Target, the EcoKI restriction-modification system protein HsdS from Gammaproteobacteria: MKVTLDEVAVIKAGHPFRGSIKESEQGNGYVIQTRDQNADGQIYWEKLTLTDVVGRKDPDWLVENDIIFTARGARNLASVMPDISKPIVCSPHYFQIRVNSANLLPEFLGWQLNQVEAQRYFQQSAEGSAQVSIRRNVLDKTPITIPPLETQYQVLNIVKNEQRQRQIYQKLIELKRLELDAITQSILKESTN

Starting design, a minibinder of 63 residues: MSLEELEKLREKIKSSPEKLAEVAKLQDEVAKIVFGGMNSKEDKDKFNAKMDRINELNDEILA

The site lay along a helical stretch of the target, from E150 toward its C-terminus, where hydrophobic residues were interspersed with polar and charged ones. In the starting design, helix 1 of the binder laid L6, L9, I13 and L20 against the stretch from target I168 to E179, and binder R10 formed a salt bridge with target E179. Helix 2 ran from target E150 to K171. It placed F47 and M51 against target I158, then N55, N58 and D59 against a polar patch of target N157, N161, R164 and Q165, and finally I61 and L62 against target I168.

All structures and binding outcomes described here were predicted by computation, and none was measured.

## Round 1: positions 13 and 58

Substituting I to W at position 13 and N to R at position 58 was predicted to make the binder less potent at binding the target than the starting design. Binder I13, in helix 1, had rested against target L175 and K176. Binder N58, in helix 2, had hydrogen bonded to target N161 and Q165 and touched I168. The variant could not be placed on the target with confidence, so its contacts were unknown. Either larger side chain may have crowded the interface, but the round did not separate them. The starting design remained the current lead.

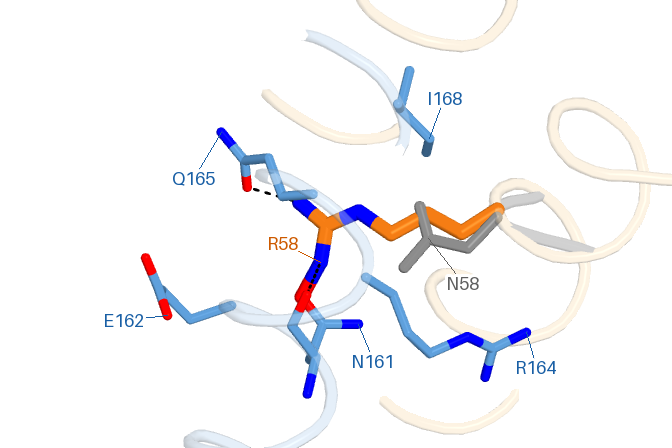
N to R at position 58, with the old side chain in gray, the new one in orange, and target N161, E162, R164, Q165 and I168 in blue. The close-ups each come from a single predicted structure, whose polar contacts are dashed; the description keeps to bonds found in a majority of the models.

## Round 2: position 61

With I to V at position 61, the modelled complex seemed just as tightly bound as with the current lead. Valine kept the contact that isoleucine had made with target I168, and binder N58 gained one with target R164. This spot near the end of helix 2 apparently tolerated a hydrophobic side chain one carbon smaller. The substitution was not kept.

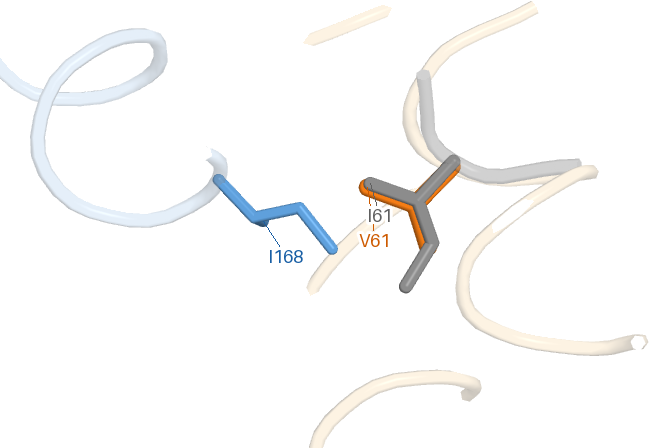
I to V at position 61, beside target I168.

## Round 3: positions 58 and 59

N to F at position 58 and D to L at position 59 were evaluated together for their effect on binding, and the prediction was strongly unfavorable. The pair removed the side chains that had hydrogen bonded to target N161 and Q165 and formed a salt bridge with target R164. No reliable bound arrangement emerged. As in round 1, a bulky residue had replaced binder N58, which suggested that the asparagine mattered, though neither round changed it alone. Both substitutions were dropped.

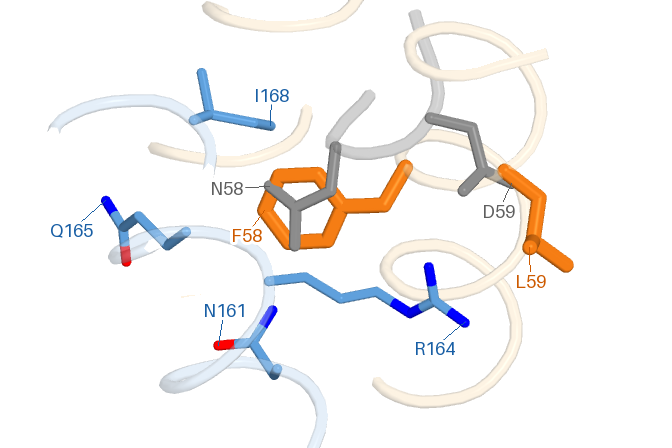
N to F at position 58 and D to L at position 59, with target N161, R164, Q165 and I168.

## Round 4: position 55

After N to S at position 55, the binder was predicted to hold the target more tightly than the current lead did. The asparagine in helix 2 had hydrogen bonded to target N157, whereas serine bonded to N161, a helical turn farther along. Binder M51 and I54 also came against target N161, and binder V23 reached target Q165, although binder L20 lost target I168. The shorter side chain may have let its neighbors settle closer to the target. This design became the current lead.

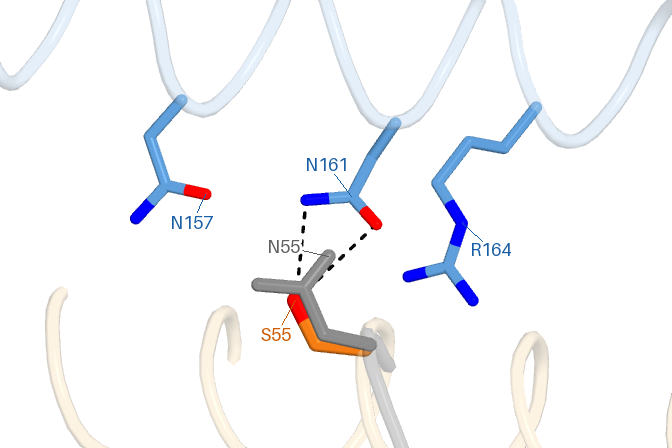
N to S at position 55, with target N157, N161 and R164.

## Round 5: position 55

S to L at position 55 rendered the binder less potent in its predicted binding. Leucine could not make serine's side-chain hydrogen bond to target N161, and it only grazed N161 and R164. Since serine had also outdone asparagine, a small polar residue seemed to suit this polar part of the target. S55 stayed.

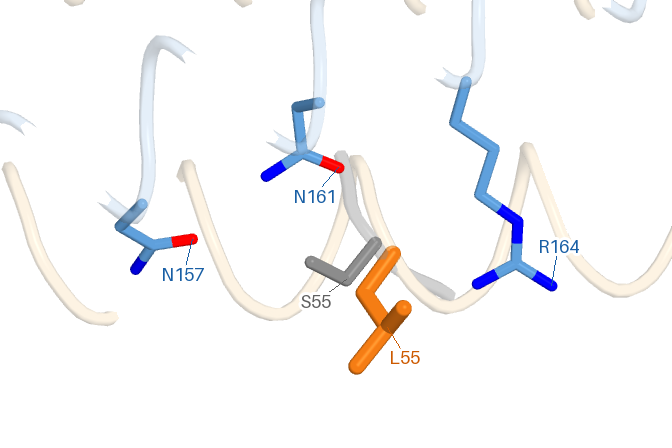
S to L at position 55, with target N157, N161 and R164.

## Round 6: position 17

With P to H at position 17, the computed complex seemed far more tightly bound. Proline had made no consistent contact with the target, and histidine only brushed target L172. Binder L20 regained target I168, while binder V23 and N58 stopped packing against target Q165 and binder S55 lost its hydrogen bond to target N161. These contacts did not explain so large a gain. Proline restricts the backbone and lacks an amide hydrogen, so its removal may have let helix 1 adopt a more suitable shape. H17 joined S55 in the current lead.

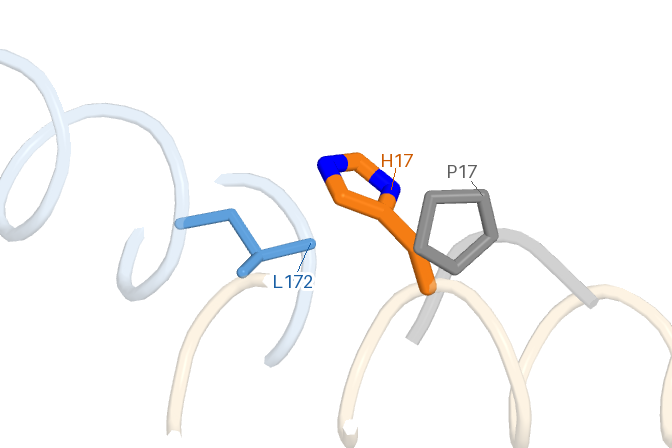
P to H at position 17, near target L172.

## Round 7: positions 10 and 62

R to H at position 10 and L to F at position 62 were assessed together, and their predicted effect on binding was neutral. In helix 1, arginine's salt bridge and packing with target E179 gave way to a hydrogen bond from histidine. In helix 2, leucine had touched target R164, Q167 and I168 and made a backbone hydrogen bond to K171, whereas phenylalanine lay against I168, K171, L172 and L175. Binder L6 gained target I183 and binder I13 gained target L172 and E179, but binder M1 left target A182. Gains and losses may have cancelled, and neither substitution was kept.

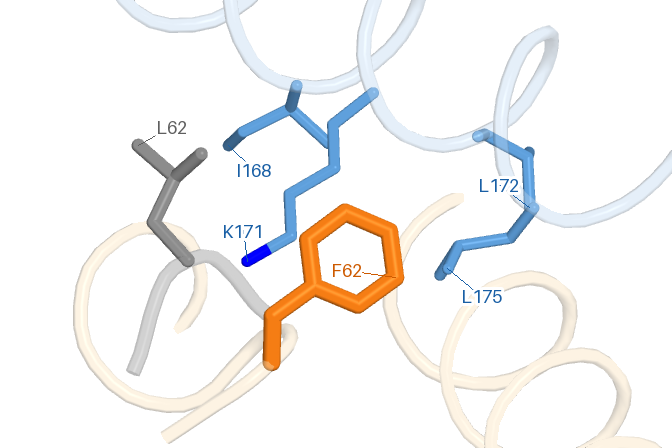
L to F at position 62, with the old binder laid onto the new pose and target I168, K171, L172 and L175 drawn.

## Round 8: position 16

After S to I at position 16, the binder was expected to grip the target about as tightly as the current lead did. Serine, in helix 1, had only skimmed target L172, and isoleucine made similarly faint contact with I168, L172 and L175. Binder K12 gained contact with target L175 and binder S55 recovered its hydrogen bond to target N161, while binder L62 lost its backbone bond to target K171. The added hydrophobic surface perhaps sat too loosely to help. The substitution was not carried forward from this round.

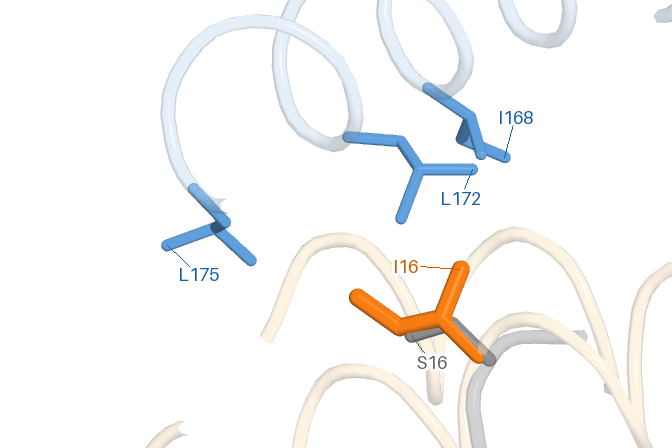
S to I at position 16, with target I168, L172 and L175.

## Round 9: positions 16 and 59

S to I at position 16 combined with D to L at position 59 was predicted to make the binder more potent at binding the target. Isoleucine now sat against target L172, where serine had made only glancing contact. Leucine replaced the salt bridge to target R164 with packing, plausibly along the nonpolar part of the arginine side chain. The changes at binder K12, S55 and L62 from round 8 recurred, and binder N58 again packed against target Q165.

Because I16 alone had been neutral, the gain pointed to L59, either by itself or in cooperation with I16. It also made F58 the likelier source of trouble in round 3. Both I16 and L59 entered the current lead.

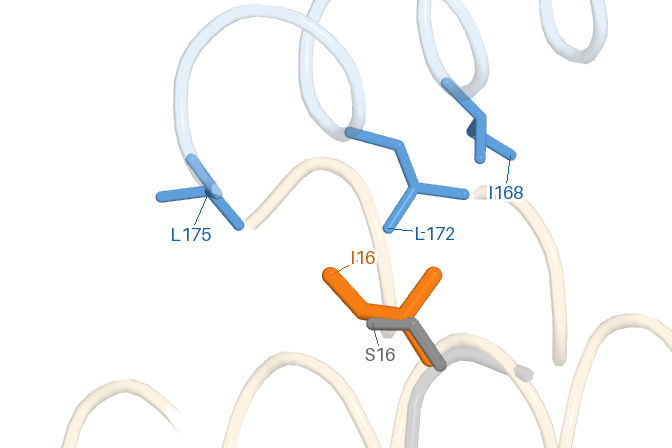
S to I at position 16 in the double substitution, with target I168, L172 and L175.

## Round 10: position 27

With Q to E at position 27, the predicted complex appeared about as tightly bound as before. Both side chains made only marginal contact from helix 1 to target Q165, and binder L20 lost its contact with target Y169. The position was probably too peripheral for the added charge to matter. Q27 was retained.

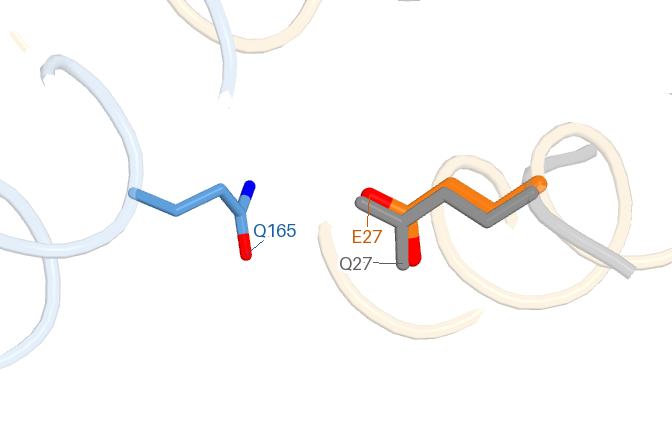
Q to E at position 27, near target Q165.

## Round 11: position 16

I to G at position 16 was evaluated for its effect on binding, and the computed call was unfavorable. Isoleucine's packing against target L172 disappeared, and glycine made no lasting contact in its place. Binder N58 also lost packing with target Q165. New hydrogen bonds, from binder Q27 to target Q165 and from the backbone of binder L62 and A63 to target K171, did not compensate. Since serine had matched isoleucine in round 8 with little contact, glycine's tendency to destabilize helices may have mattered as much as the lost packing. I16 stayed.

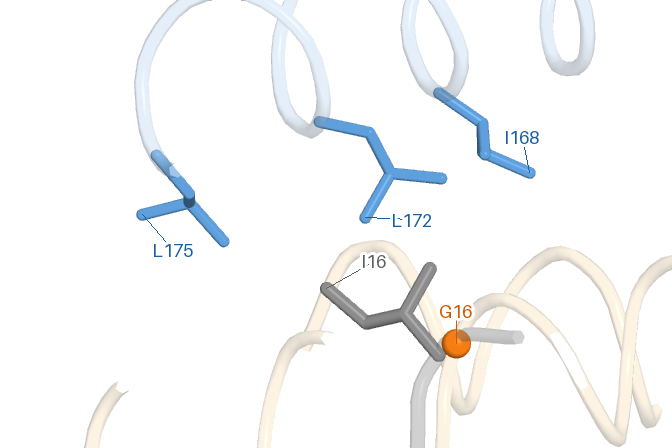
I to G at position 16, with target I168, L172 and L175.

## Round 12: position 62

After L to F at position 62, the modelled binder held the target more loosely than the current lead did. Phenylalanine kept leucine's contacts with target R164, Q167 and I168 and added K171, and binder I13 gained target L172. However, target R164 lost both a hydrogen bond from binder S55 and its packing with binder L59. The ring may have disturbed the arrangement around that arginine. The neutral result in round 7 had come in a different setting, with H10 present and without I16 or L59. L62 was retained.

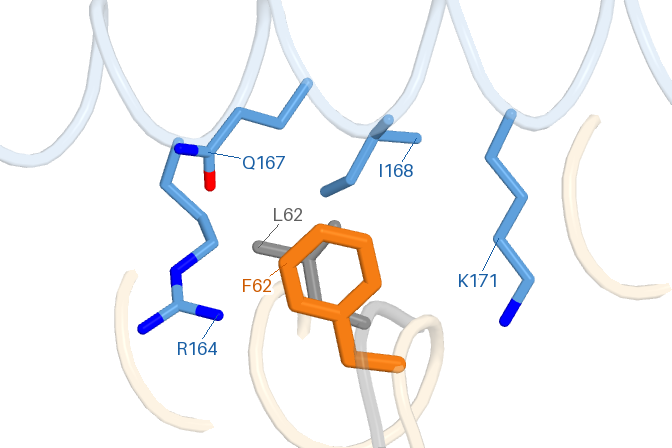
L to F at position 62, with target R164, Q167, I168 and K171.

## Round 13: position 44

K to E at position 44 left the binder's predicted potency neither higher nor lower. Lysine, in helix 2, had leaned on target E150 and formed a salt bridge with it, whereas glutamate put a like charge nearby. Elsewhere, binder H17 settled against target L172. A charge pair at the end of the site was probably exposed to water, which would have softened both attraction and repulsion. The current lead kept K44.

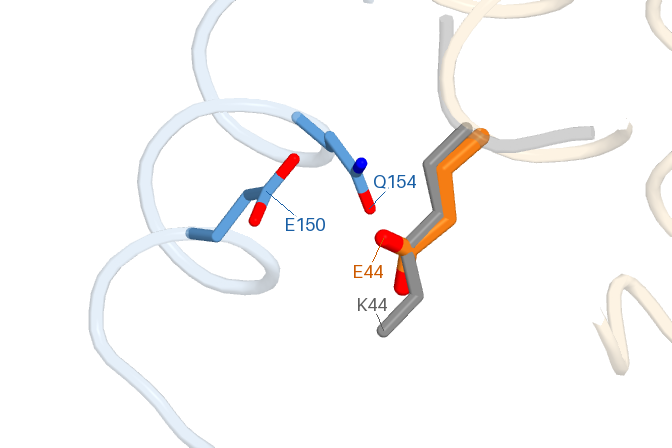
K to E at position 44, with target E150 and Q154.

## Round 14: position 9

With L to T at position 9, the complex seemed just as tightly bound in the prediction. Leucine had reached from helix 1 to target L175, L178 and E179, while threonine scarcely met L175. Binder K44 also stopped packing against target E150. The contacts did not explain why these losses cost so little, though this end of the interface may have contributed only modestly. The substitution was not kept.

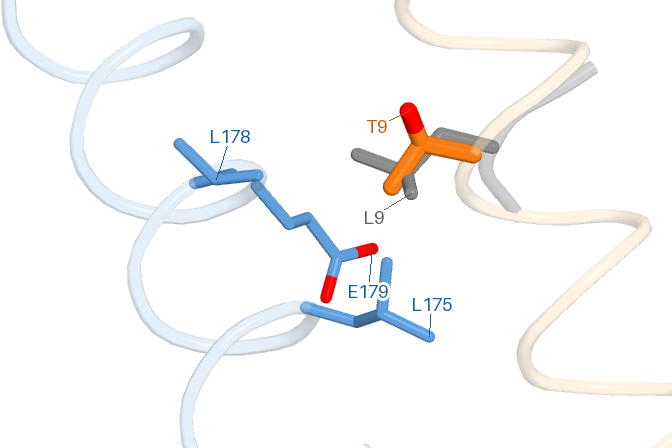
L to T at position 9, with target L175, L178 and E179.

## Round 15: positions 47 and 59

F to Q at position 47 and L to K at position 59 were evaluated as a pair, and the predicted effect on binding was strongly unfavorable. Phenylalanine, in helix 2, had covered target Q154 and I158, but glutamine only grazed Q154. Lysine still lay against target R164, as leucine had, but brought a positive charge close to it. Binder K44 lost its salt bridge and packing with target E150, and binder S55 traded a hydrogen bond to target R164 for one to N157. Binder I13 gained target E179. Lost hydrophobic cover and charge repulsion were both plausible causes, and the round could not separate them. Both substitutions were dropped.

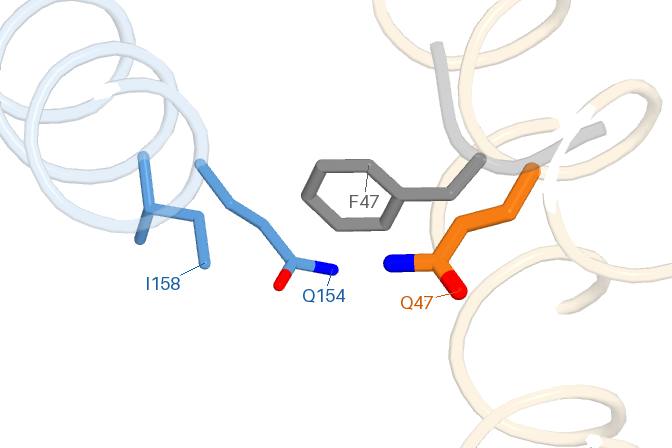
F to Q at position 47, with target Q154 and I158.

## Round 16: position 59

After L to M at position 59, the binder was predicted to hold on about as tightly as the current lead did. Methionine lay against target R164 just as leucine had, suggesting that either nonpolar side chain could serve there. L59 was retained.

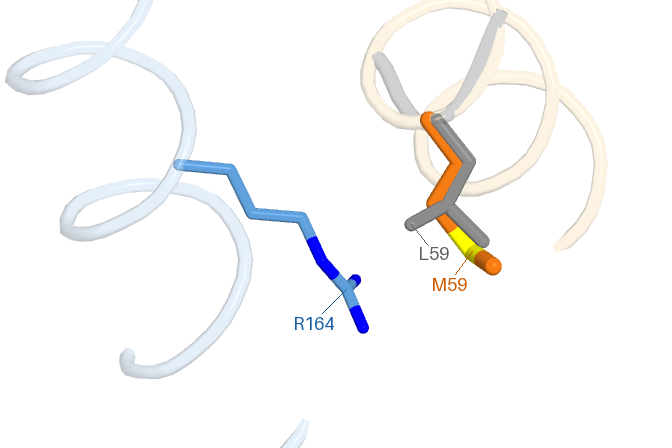
L to M at position 59, beside target R164.

## The resulting design

The best design overall was the one from round 9: MSLEELEKLREKIKSIHEKLAEVAKLQDEVAKIVFGGMNSKEDKDKFNAKMDRISELNLEILA

It carried S to I at position 16, P to H at position 17, N to S at position 55 and D to L at position 59. Its interface was modelled with confidence, and it was predicted to bind far better than the starting design.

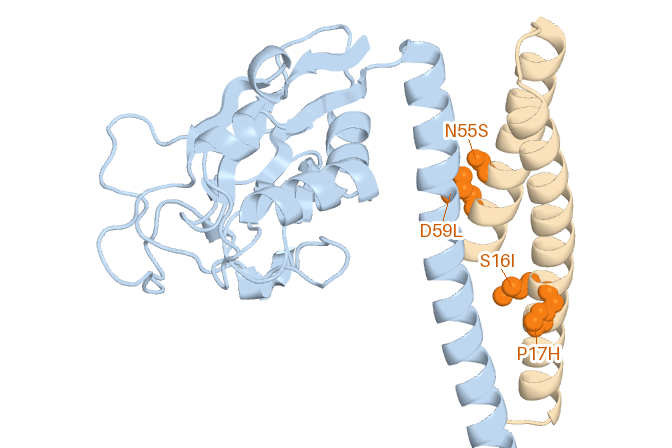
The whole final complex, with the target in pale blue, the binder in pale orange, and the side chains that differ from the start as orange spheres.

## What the predictions favored

Along helix 2, the predictions favored a close fit around target N161, R164, Q165 and I168. That meant a small polar serine at binder position 55, in preference to asparagine or leucine, and a nonpolar leucine or methionine at position 59. Position 61 accepted isoleucine or valine, and leucine was safer than phenylalanine at position 62. Binder N58, hydrogen bonded to target N161 and Q165, and binder F47, covering target Q154 and I158, both looked worth preserving, although each was changed only alongside another substitution.

Along helix 1, the favored design set I13, I16 and L20 against target I168, Y169, L172 and L175. Histidine in place of proline at binder position 17 gave the largest predicted gain of any round despite little direct contact. Binder positions 9, 27 and 44 tolerated the substitutions tried.

The predictions argued against residues that disrupt helices, namely glycine at binder position 16 and proline at position 17. With the weaker evidence of paired substitutions, they also argued against bulky residues at positions 13 and 58, a polar replacement for F47, and a positive charge at position 59 facing target R164.